Reading a nanobody interface with thioredoxin, swap by swap

The target is a thioredoxin from Bacteroidota, one of a family of small proteins that reduce disulfide bonds. The site is mostly loops, including the one that carries the active-site tryptophan, bordered by parts of helices and a strand.

Target sequence: METFDDIIKGDKPVLVDFFATWCGPCKVLSPTVEALGKELAGQVRVLKIDVDKNEALARQLRIQSVPTLIIFKKGEIVWRSSGVMDYGSLLQKVQSYID

Starting nanobody sequence: QVQLVESGGALVQPGGSLRLSCAASGFTSGKYAWRWYRQAPGKEREWVAGIDWDEDSTSYEDSVEGRFTISRDDARNTVYLQMNSLKPEDTAVYYCTKAQLVLSMFRFKDYWGQGTQVTVSS

A model of the two together, with the target as the first chain:
């Protein structure tokens, strides 16, 4: 079974959407992240992490708000942003980290 | 000074009901979501339920869905957890917390109260 560490250290950028099930803004962002994952299938890996079910990981990464997006490349955080983001802006940002 | 005070915990028999309350004071004005957590002895704290600032969205951990109901009273700055059909595995200290809506995100507040003990007899 692949761990979070295994995934973020892979050969593709990883976009992680930290969310909570009670969070209205998280529900607004979710279709955007899903659509982006389909558009860039094979070039980026997309994960959704529920902060309430993953409290230790969220604390380790200092997730202080939801939704929070983090892009990992080779196991390192290369970008993070909190709040809702539109598809075009997110797509452009993610594409900037694809080799 | 910011305070969260949980109350309503008690010893109950399996199948019983309890209503927990959490009163907040000292928080700045704004739009807040509320969450309930619980921690059983020897286990990590786990999320139980959450409610959005406008009451449109509630959500529950799978094992309590259908049995627990979260609700809020903004005039009293209080959140409630109605717990029905209680089981021994619901035994835990229950905590509430708040998150503030800022722009298009909820920011967590790192404040925890003393909690309230719920014990469901075996």
């Amino acid at each position: 079974m692949e761990t979070f560490d295994d995934i973020i250290k892979g050969d593709k950028p990883v976009l992680v959407d930290f969310f909570a099930t009670w969070c209205g803004p998280c529900k607004v962002l979710s279709p955007t992240v899903e659509a982006l994952g389909k558009e860039l299938a094979g070039q980026v890996r997309v994960l959704k992490i529920d902060v309430d079910k993953n409290e230790a990981l969220a604390r380790q990464l200092r997730i202080q708000s939801v939704p929070t997006l983090i892009i990992f490349k080779k196991g390192e955080i290369v970008w993070r942003s909190s709040g809702v983001m539109d598809y075009g802006s997110l797509l452009q940002k993610v594409q900037s980290y694809i080799d | 000074q910011v305070q969260l005070v949980e109350s309503g915990g008690a010893l109950v028999q399996p199948g019983g009901s309890l209503r927990l309350s959490c009163a907040a004071s000292g928080f700045t004005s704004g739009k807040y979501a509320w969450r309930w957590y619980r921690q059983a002895p020897g286990k990590e704290r786990e999320w139980v339920a959450g409610i959005d600032w406008d009451e449109d969205s509630t959500s529950y951990e799978d094992s309590v869905e259908g049995r627990f109901t979260i609700s809020r009273d903004d005039a009293r700055n209080t959140v409630y957890l109605q717990m029905n059909s209680l089981k021994p595995e619901d035994t835990a200290v229950y905590y509430c917390t708040k998150a503030q809506l800022v722009l298009s995100m909820f920011r967590f507040k790192d404040y925890w109260g003393q909690g309230t003990q719920v014990t469901v007899s075996s």

All structures and outcomes here are computed rather than measured, with each effect resting on a prediction model's rating of the interface. Residues are numbered sequentially along each chain, not by an antibody scheme.

In the starting model, the nanobody's CDR3 loop forms backbone hydrogen bonds with target Q64, V66 and V84. Side chains from CDR1, CDR3 and the framework gather around target W22, CDR2 reaches target T21, G24 and K27, and the framework meets the target's acidic D52 and E55. Each design below is made from the running best and compared with it.

1. What does G50F do in CDR2? Result: It is predicted to weaken binding. Glycine only grazes target W22, whereas phenylalanine rests against it. However, binder A33 loses its own contact with W22, and binder S57 and S59 lose their hydrogen bonds to target K27 and T21. The ring probably makes room for itself at its neighbors' expense, and the start remains the running best.

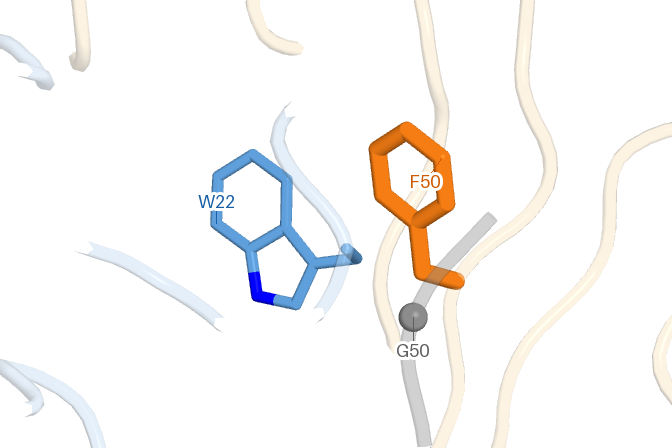
G50F beside target W22, with the old side chain in gray, the new one in orange and the target in blue. In every panel, a dashed line is a polar contact in that particular model; the description keeps to bonds found in a majority of the models.

2. How does S104N fare in CDR3? Result: Predicted affinity is about the same. Asparagine keeps the backbone-to-backbone hydrogen bond and the packing with target V84, but lacks serine's additional bond to that residue's backbone. That extra bond appears to matter little. The swap is not kept.

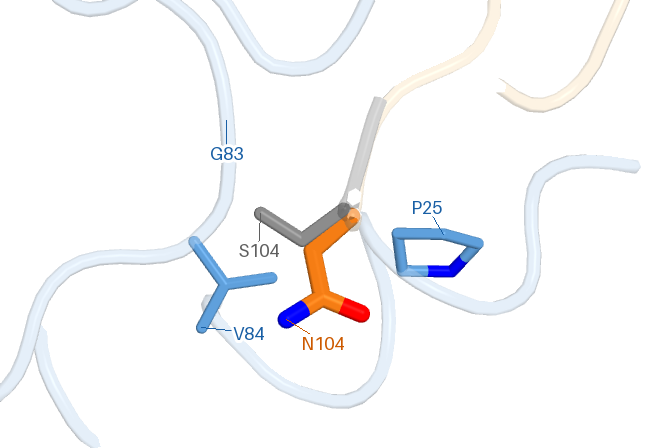
S104N with target P25, G83 and V84.

3. What about R107K, also in CDR3? Result: The design is level with the running best by the score. Both side chains are long and positively charged, and both merely brush target Q64 and S65, so the interface sees little difference. Arginine stays.

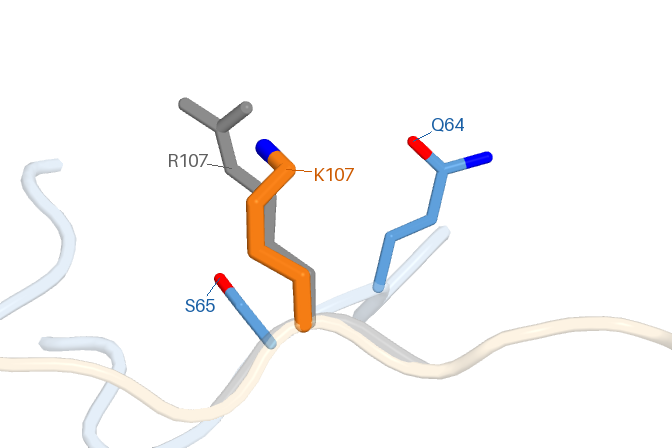
R107K beside target Q64 and S65.

4. What happens when F106Y adds a hydroxyl to a CDR3 ring? Result: The swap is expected to enhance affinity, and this design becomes the running best. Like phenylalanine, tyrosine lies against target W22, C23 and P25 while its backbone bonds to that of target V66. An aromatic ring suits this largely nonpolar patch, but the unchanged contacts do not explain tyrosine's advantage.

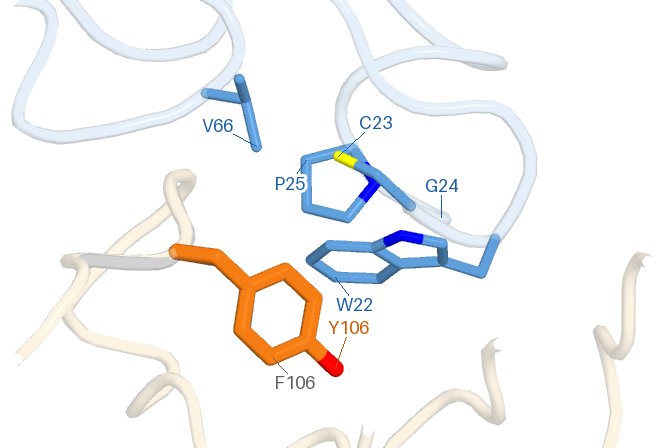
F106Y among target W22, C23, G24, P25 and V66.

5. What is the effect of F108N in CDR3? Result: Predicted affinity is lower. Phenylalanine spans target W22, V51, Q64, S65 and V66, while the smaller, polar asparagine retains only the packing and backbone bond with Q64. The salt bridge from binder R35 to target D52 also goes, as does the backbone bond from binder S104 to target V84. The ring, which stays, may help seat the wider interface.

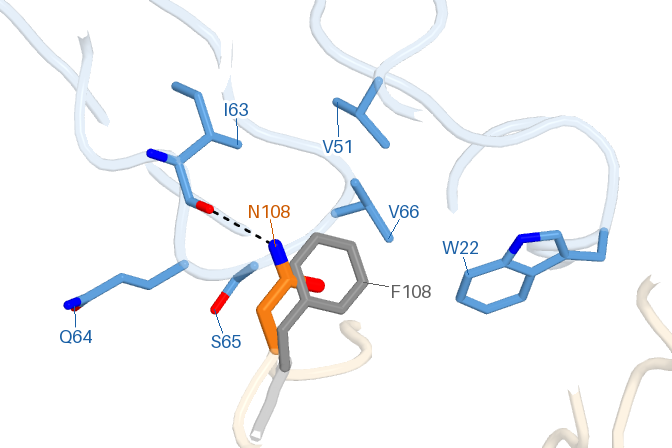
F108N with target W22, V51, I63, Q64, S65 and V66.

6. How does Y106H, a change of ring in CDR3, compare? Result: It is far inferior by the score. Histidine still touches target W22, C23 and P25 and keeps the backbone bond with V66. Nearby, binder F108 trades target V51 for I63, and binder M105 picks up target G83. These shifts do not readily account for so large a drop. Perhaps the smaller, more polar ring covers the patch less well.

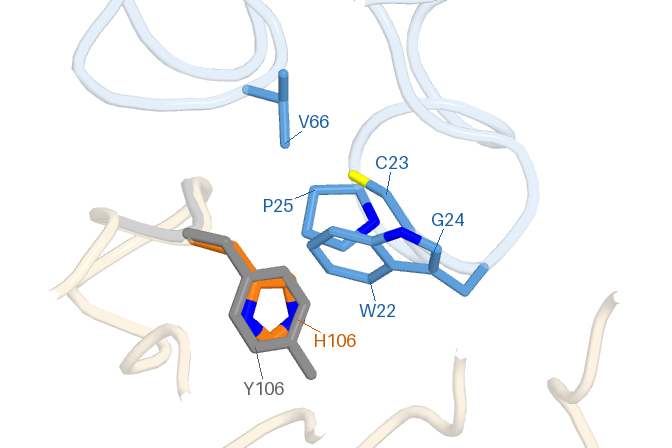
Y106H among target W22, C23, P25 and V66.

7. What comes of A33M/G50M/A99S, one swap in each CDR? Result: The combination is predicted to weaken binding greatly. Beforehand, binder A33 sits against target W22, with binder G50 and A99 just grazing it. Afterward, the model cannot place the nanobody reliably, so there are no new contacts to read. Two methionines may crowd the tryptophan, although no single swap can be blamed.

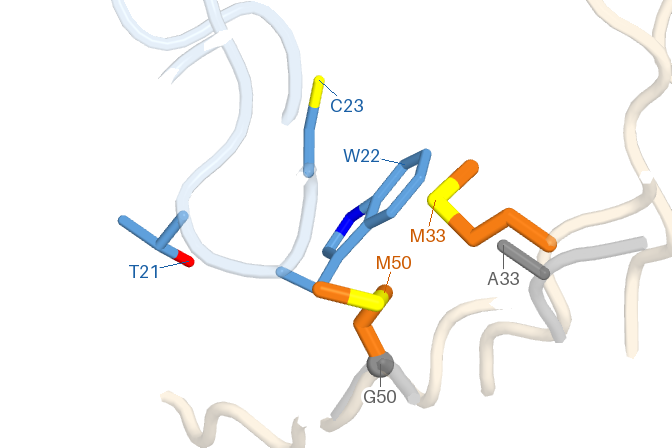
A33M and G50M laid onto the earlier design's pose, with target T21, W22 and C23.

8. How does CDR3 respond to S104I/Y106I/R107Q? Result: Predicted affinity is much lower. Binder I104 touches target G83 as well as V84 but lacks serine's extra hydrogen bond. Binder I106 keeps target W22 and P25 and loses C23, while binder Q107 stays as peripheral as arginine. The backbone-to-backbone bonds survive, and binder F108 gains target I63. Losing the ring at 106 is a plausible cause, though this design does not isolate it.

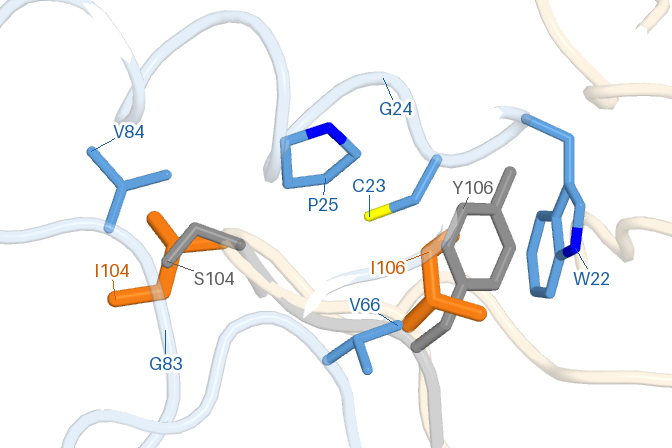
Y106I and S104I with target W22, C23, P25, V66, G83 and V84.

9. What does F108S do in CDR3? Result: It is expected to reduce affinity. Serine preserves the backbone bond with target Q64 but none of the ring's packing. As with asparagine, the salt bridge from binder R35 and the backbone bond from binder S104 disappear. Binder E44 also ends up near target E55, another negative charge. Both replacements suggest that position 108 needs nonpolar bulk.

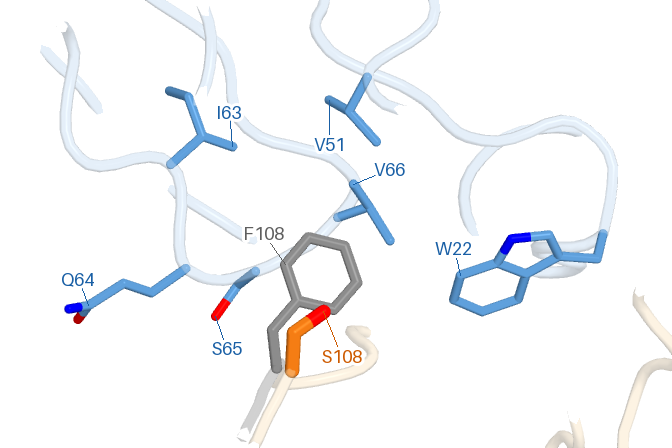
F108S with target W22, V51, I63, Q64, S65 and V66.

10. What changes with M105Q in CDR3? Result: Predicted binding is essentially unchanged. Glutamine, similar in length to methionine, lies against the same target residues, S65 and S82, and adds a hydrogen bond to S65. That bond may only repay the cost of taking a polar group out of water. The running best keeps methionine.

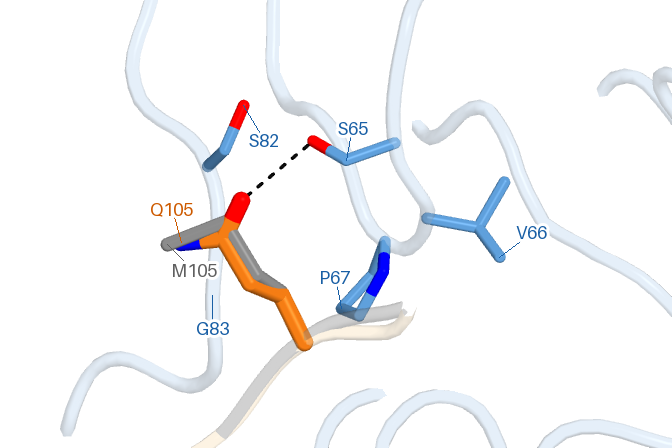
M105Q near target S65, V66, P67, S82 and G83.

11. How does A33D fare in CDR1? Result: By the score, it is far inferior. Alanine's methyl group sits against target W22, and with aspartate there the model finds no dependable arrangement for the complex. A likely reason is that a larger, charged group fits poorly against the tryptophan, where it would have to shed water.

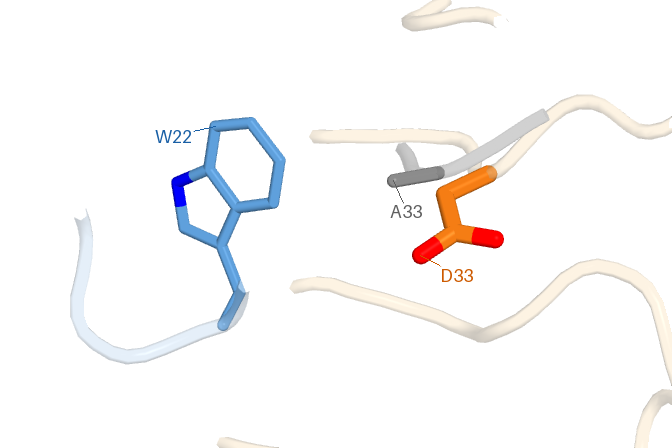
A33D beside target W22.

12. What follows from Y106V in CDR3? Result: The swap is expected to reduce affinity sharply. Valine keeps target W22, P25 and the backbone bond with V66, but no longer reaches C23. Binder R35 loses its salt bridge and binder F108 loses target V51. New contacts, from binder W47 to target E55 and from binder M105 to target G83, do not compensate. Being nonpolar is apparently not enough at 106.

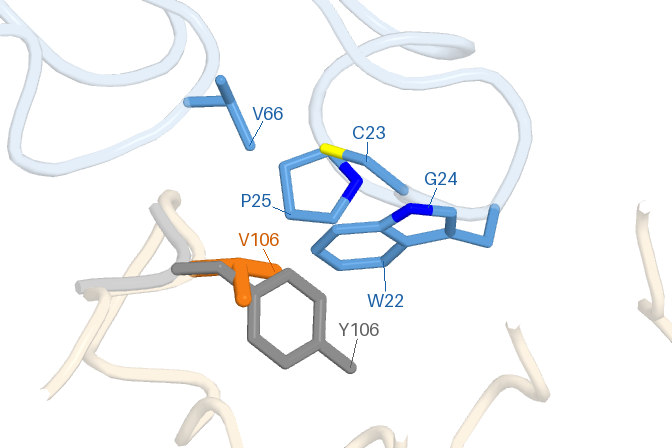
Y106V among target W22, C23, P25 and V66.

13. Where does S104G/Y106L/R107T, all in CDR3, rank? Result: Its predicted affinity is far lower. Binder G104 retains only the backbone bond with target V84, and binder T107 skims target Q64 and S65 as arginine does. Binder M105 gains target G83, while binder F108 loses target V51. Leucine at 106 reaches all of tyrosine's partners, but its branched shape may be a poor substitute for a flat ring. The other two swaps could also contribute.

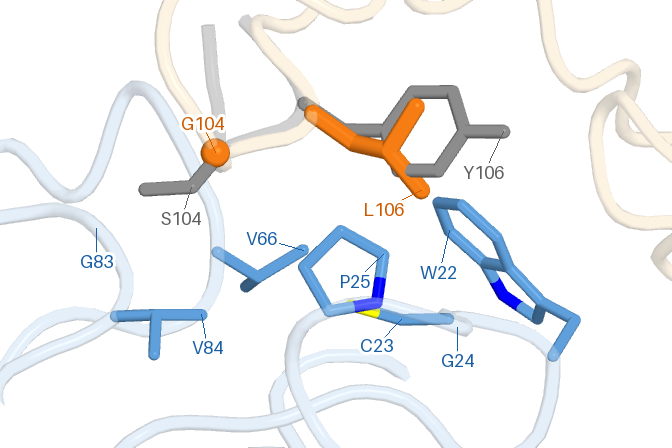
Y106L and S104G with target W22, C23, P25, V66, G83 and V84.

14. What is the effect of R35I in CDR1? Result: It is predicted to strengthen binding, and it joins F106Y in the running best. Arginine touches target W22 and forms a salt bridge with target D52, whereas isoleucine keeps only the W22 contact. Binder Y37, W47 and A99 gain packing with target D52, T21 and W22, respectively. Meanwhile, binder S57 loses its bond to target K27, and binder S59 and F108 lose packing with target T21 and V51. A compact, nonpolar neighbor for the tryptophan seems to be worth more than the charge pair.

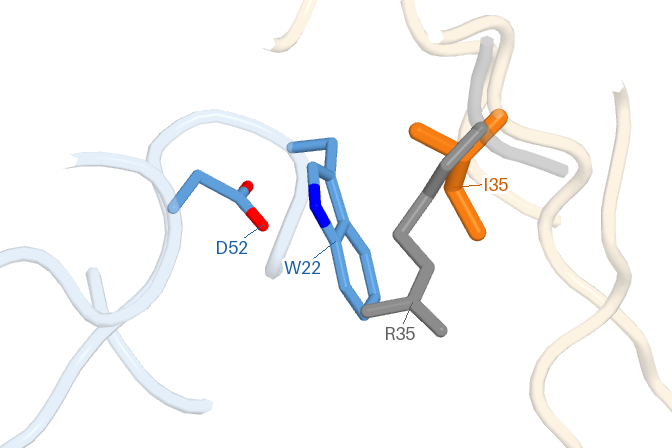
R35I with target W22 and D52.

15. What happens with L103G in CDR3? Result: Expected affinity stays about the same. Neither leucine nor glycine makes lasting contact with the target, which may be why. Elsewhere, binder S59 gains packing with target T21 and hydrogen bonds to T21 and the W22 backbone, while binder W47 and F108 lose target T21 and I63, respectively. The swap is not carried forward.

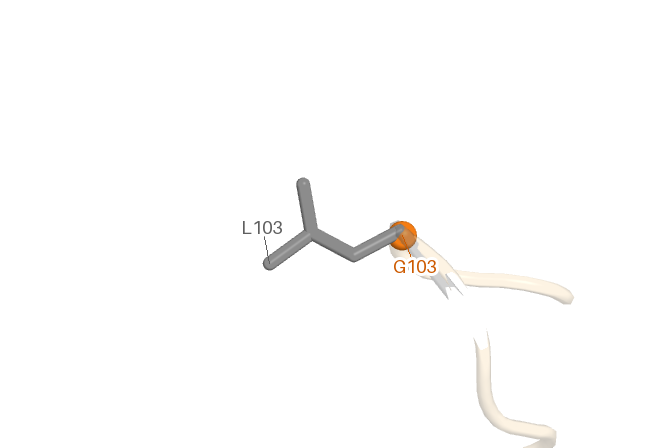
L103G, with no target residue close enough to be drawn.

16. How does D56S/S57I/K109D, spanning CDR2 and CDR3, compare? Result: It is superior by the score, and all three swaps enter the running best. Binder S57 hardly reaches target K27, but isoleucine nestles against both K27 and W22. Positions 56 and 109 make no consistent target contact before or after. Binder S59 gains the same contacts as in design 15, and the packing that binder Y37, W47 and A99 gained in design 14 is lost. Isoleucine could explain the improvement, since both tryptophan and the stem of lysine offer nonpolar surface, but the two charge changes may matter too.

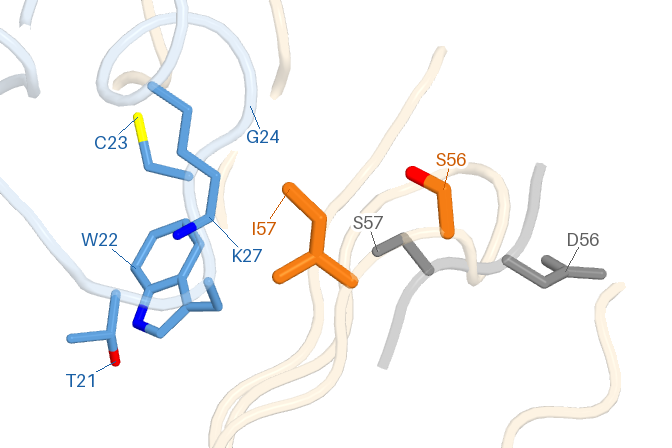
S57I and D56S with target T21, W22, C23, G24 and K27.

17. What comes of S59Y/L101Y/M105V, across CDR2 and CDR3? Result: The set is predicted to weaken binding substantially. Binder Y59 gives up serine's hydrogen bonds and lies against target W22 and K27. Binder I57 loses both of those partners and binder A33 loses W22, suggesting competition for space. Binder Y101 touches target P25 as leucine does, while the shorter V105 makes only glancing contacts where methionine rests on target S65 and S82. Binder Y37, W47 and A99 regain their packing without rescuing the design. Each swap's share of the loss is unknown.

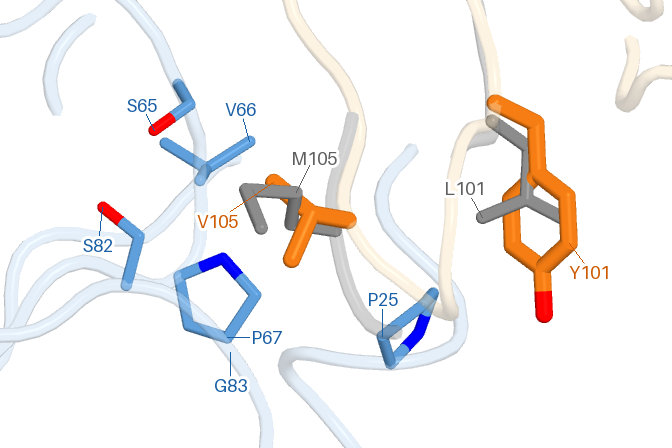
M105V and L101Y with target P25, S65, V66, P67, S82 and G83.

18. What does F108N do in the CDR3 of the current running best? Result: Predicted affinity is again lower. Asparagine holds the backbone bond with target Q64 but loses the ring's packing against target W22, Q64, S65 and V66. The swaps adopted since design 5 do not appear to make this phenylalanine dispensable.

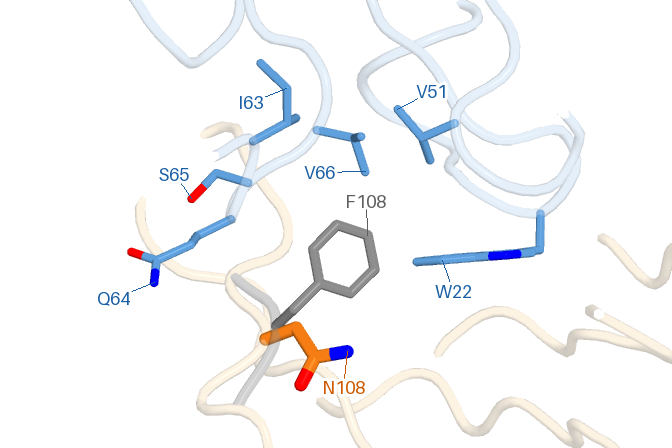
F108N among target W22, V51, I63, Q64, S65 and V66.

The overall best is design 16, which carries R35I/D56S/S57I/F106Y/K109D relative to the start. Its predicted affinity is far higher than the starting nanobody's, and its interface is modelled with confidence.

Final sequence: QVQLVESGGALVQPGGSLRLSCAASGFTSGKYAWIWYRQAPGKEREWVAGIDWDESITSYEDSVEGRFTISRDDARNTVYLQMNSLKPEDTAVYYCTKAQLVLSMYRFDDYWGQGTQVTVSS

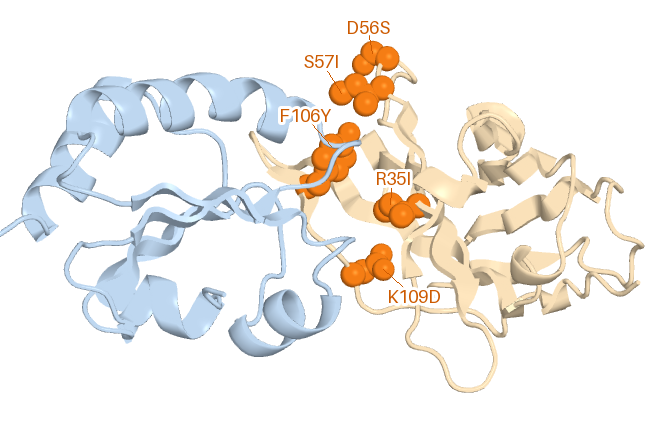
The whole final complex, with the target in pale blue, the binder in pale orange and the side chains that differ from the start as orange spheres.

Against this thioredoxin, the predictions favor a close, mostly nonpolar fit around target W22, with two CDR3 rings carrying much of the interface. At binder position 106, facing target W22, C23 and P25, tyrosine does best, followed by phenylalanine. At 108, phenylalanine bridges target W22 and the stretch from Q64 to V66. The preferred surroundings are small residues at binder 33 and 50 and isoleucine at 35. Isoleucine at 57 fits the same pattern, though it is tested only alongside D56S/K109D.

Polar contacts frame this core. The best design keeps the CDR3 backbone bonds to target Q64, V66 and V84, hydrogen bonds from binder S59 to target T21 and from binder Y37 to target D52, and a salt bridge from binder R45 to target E55. Binder positions 103, 104, 105 and 107 each tolerate the single swap tried there. The predictions argue against histidine or aliphatic residues at 106, small polar residues at 108, aspartate at 33 and bulk at 50, and possibly bulk at 59. In these models, the fit around the tryptophan appears to count for more than an extra hydrogen bond or salt bridge.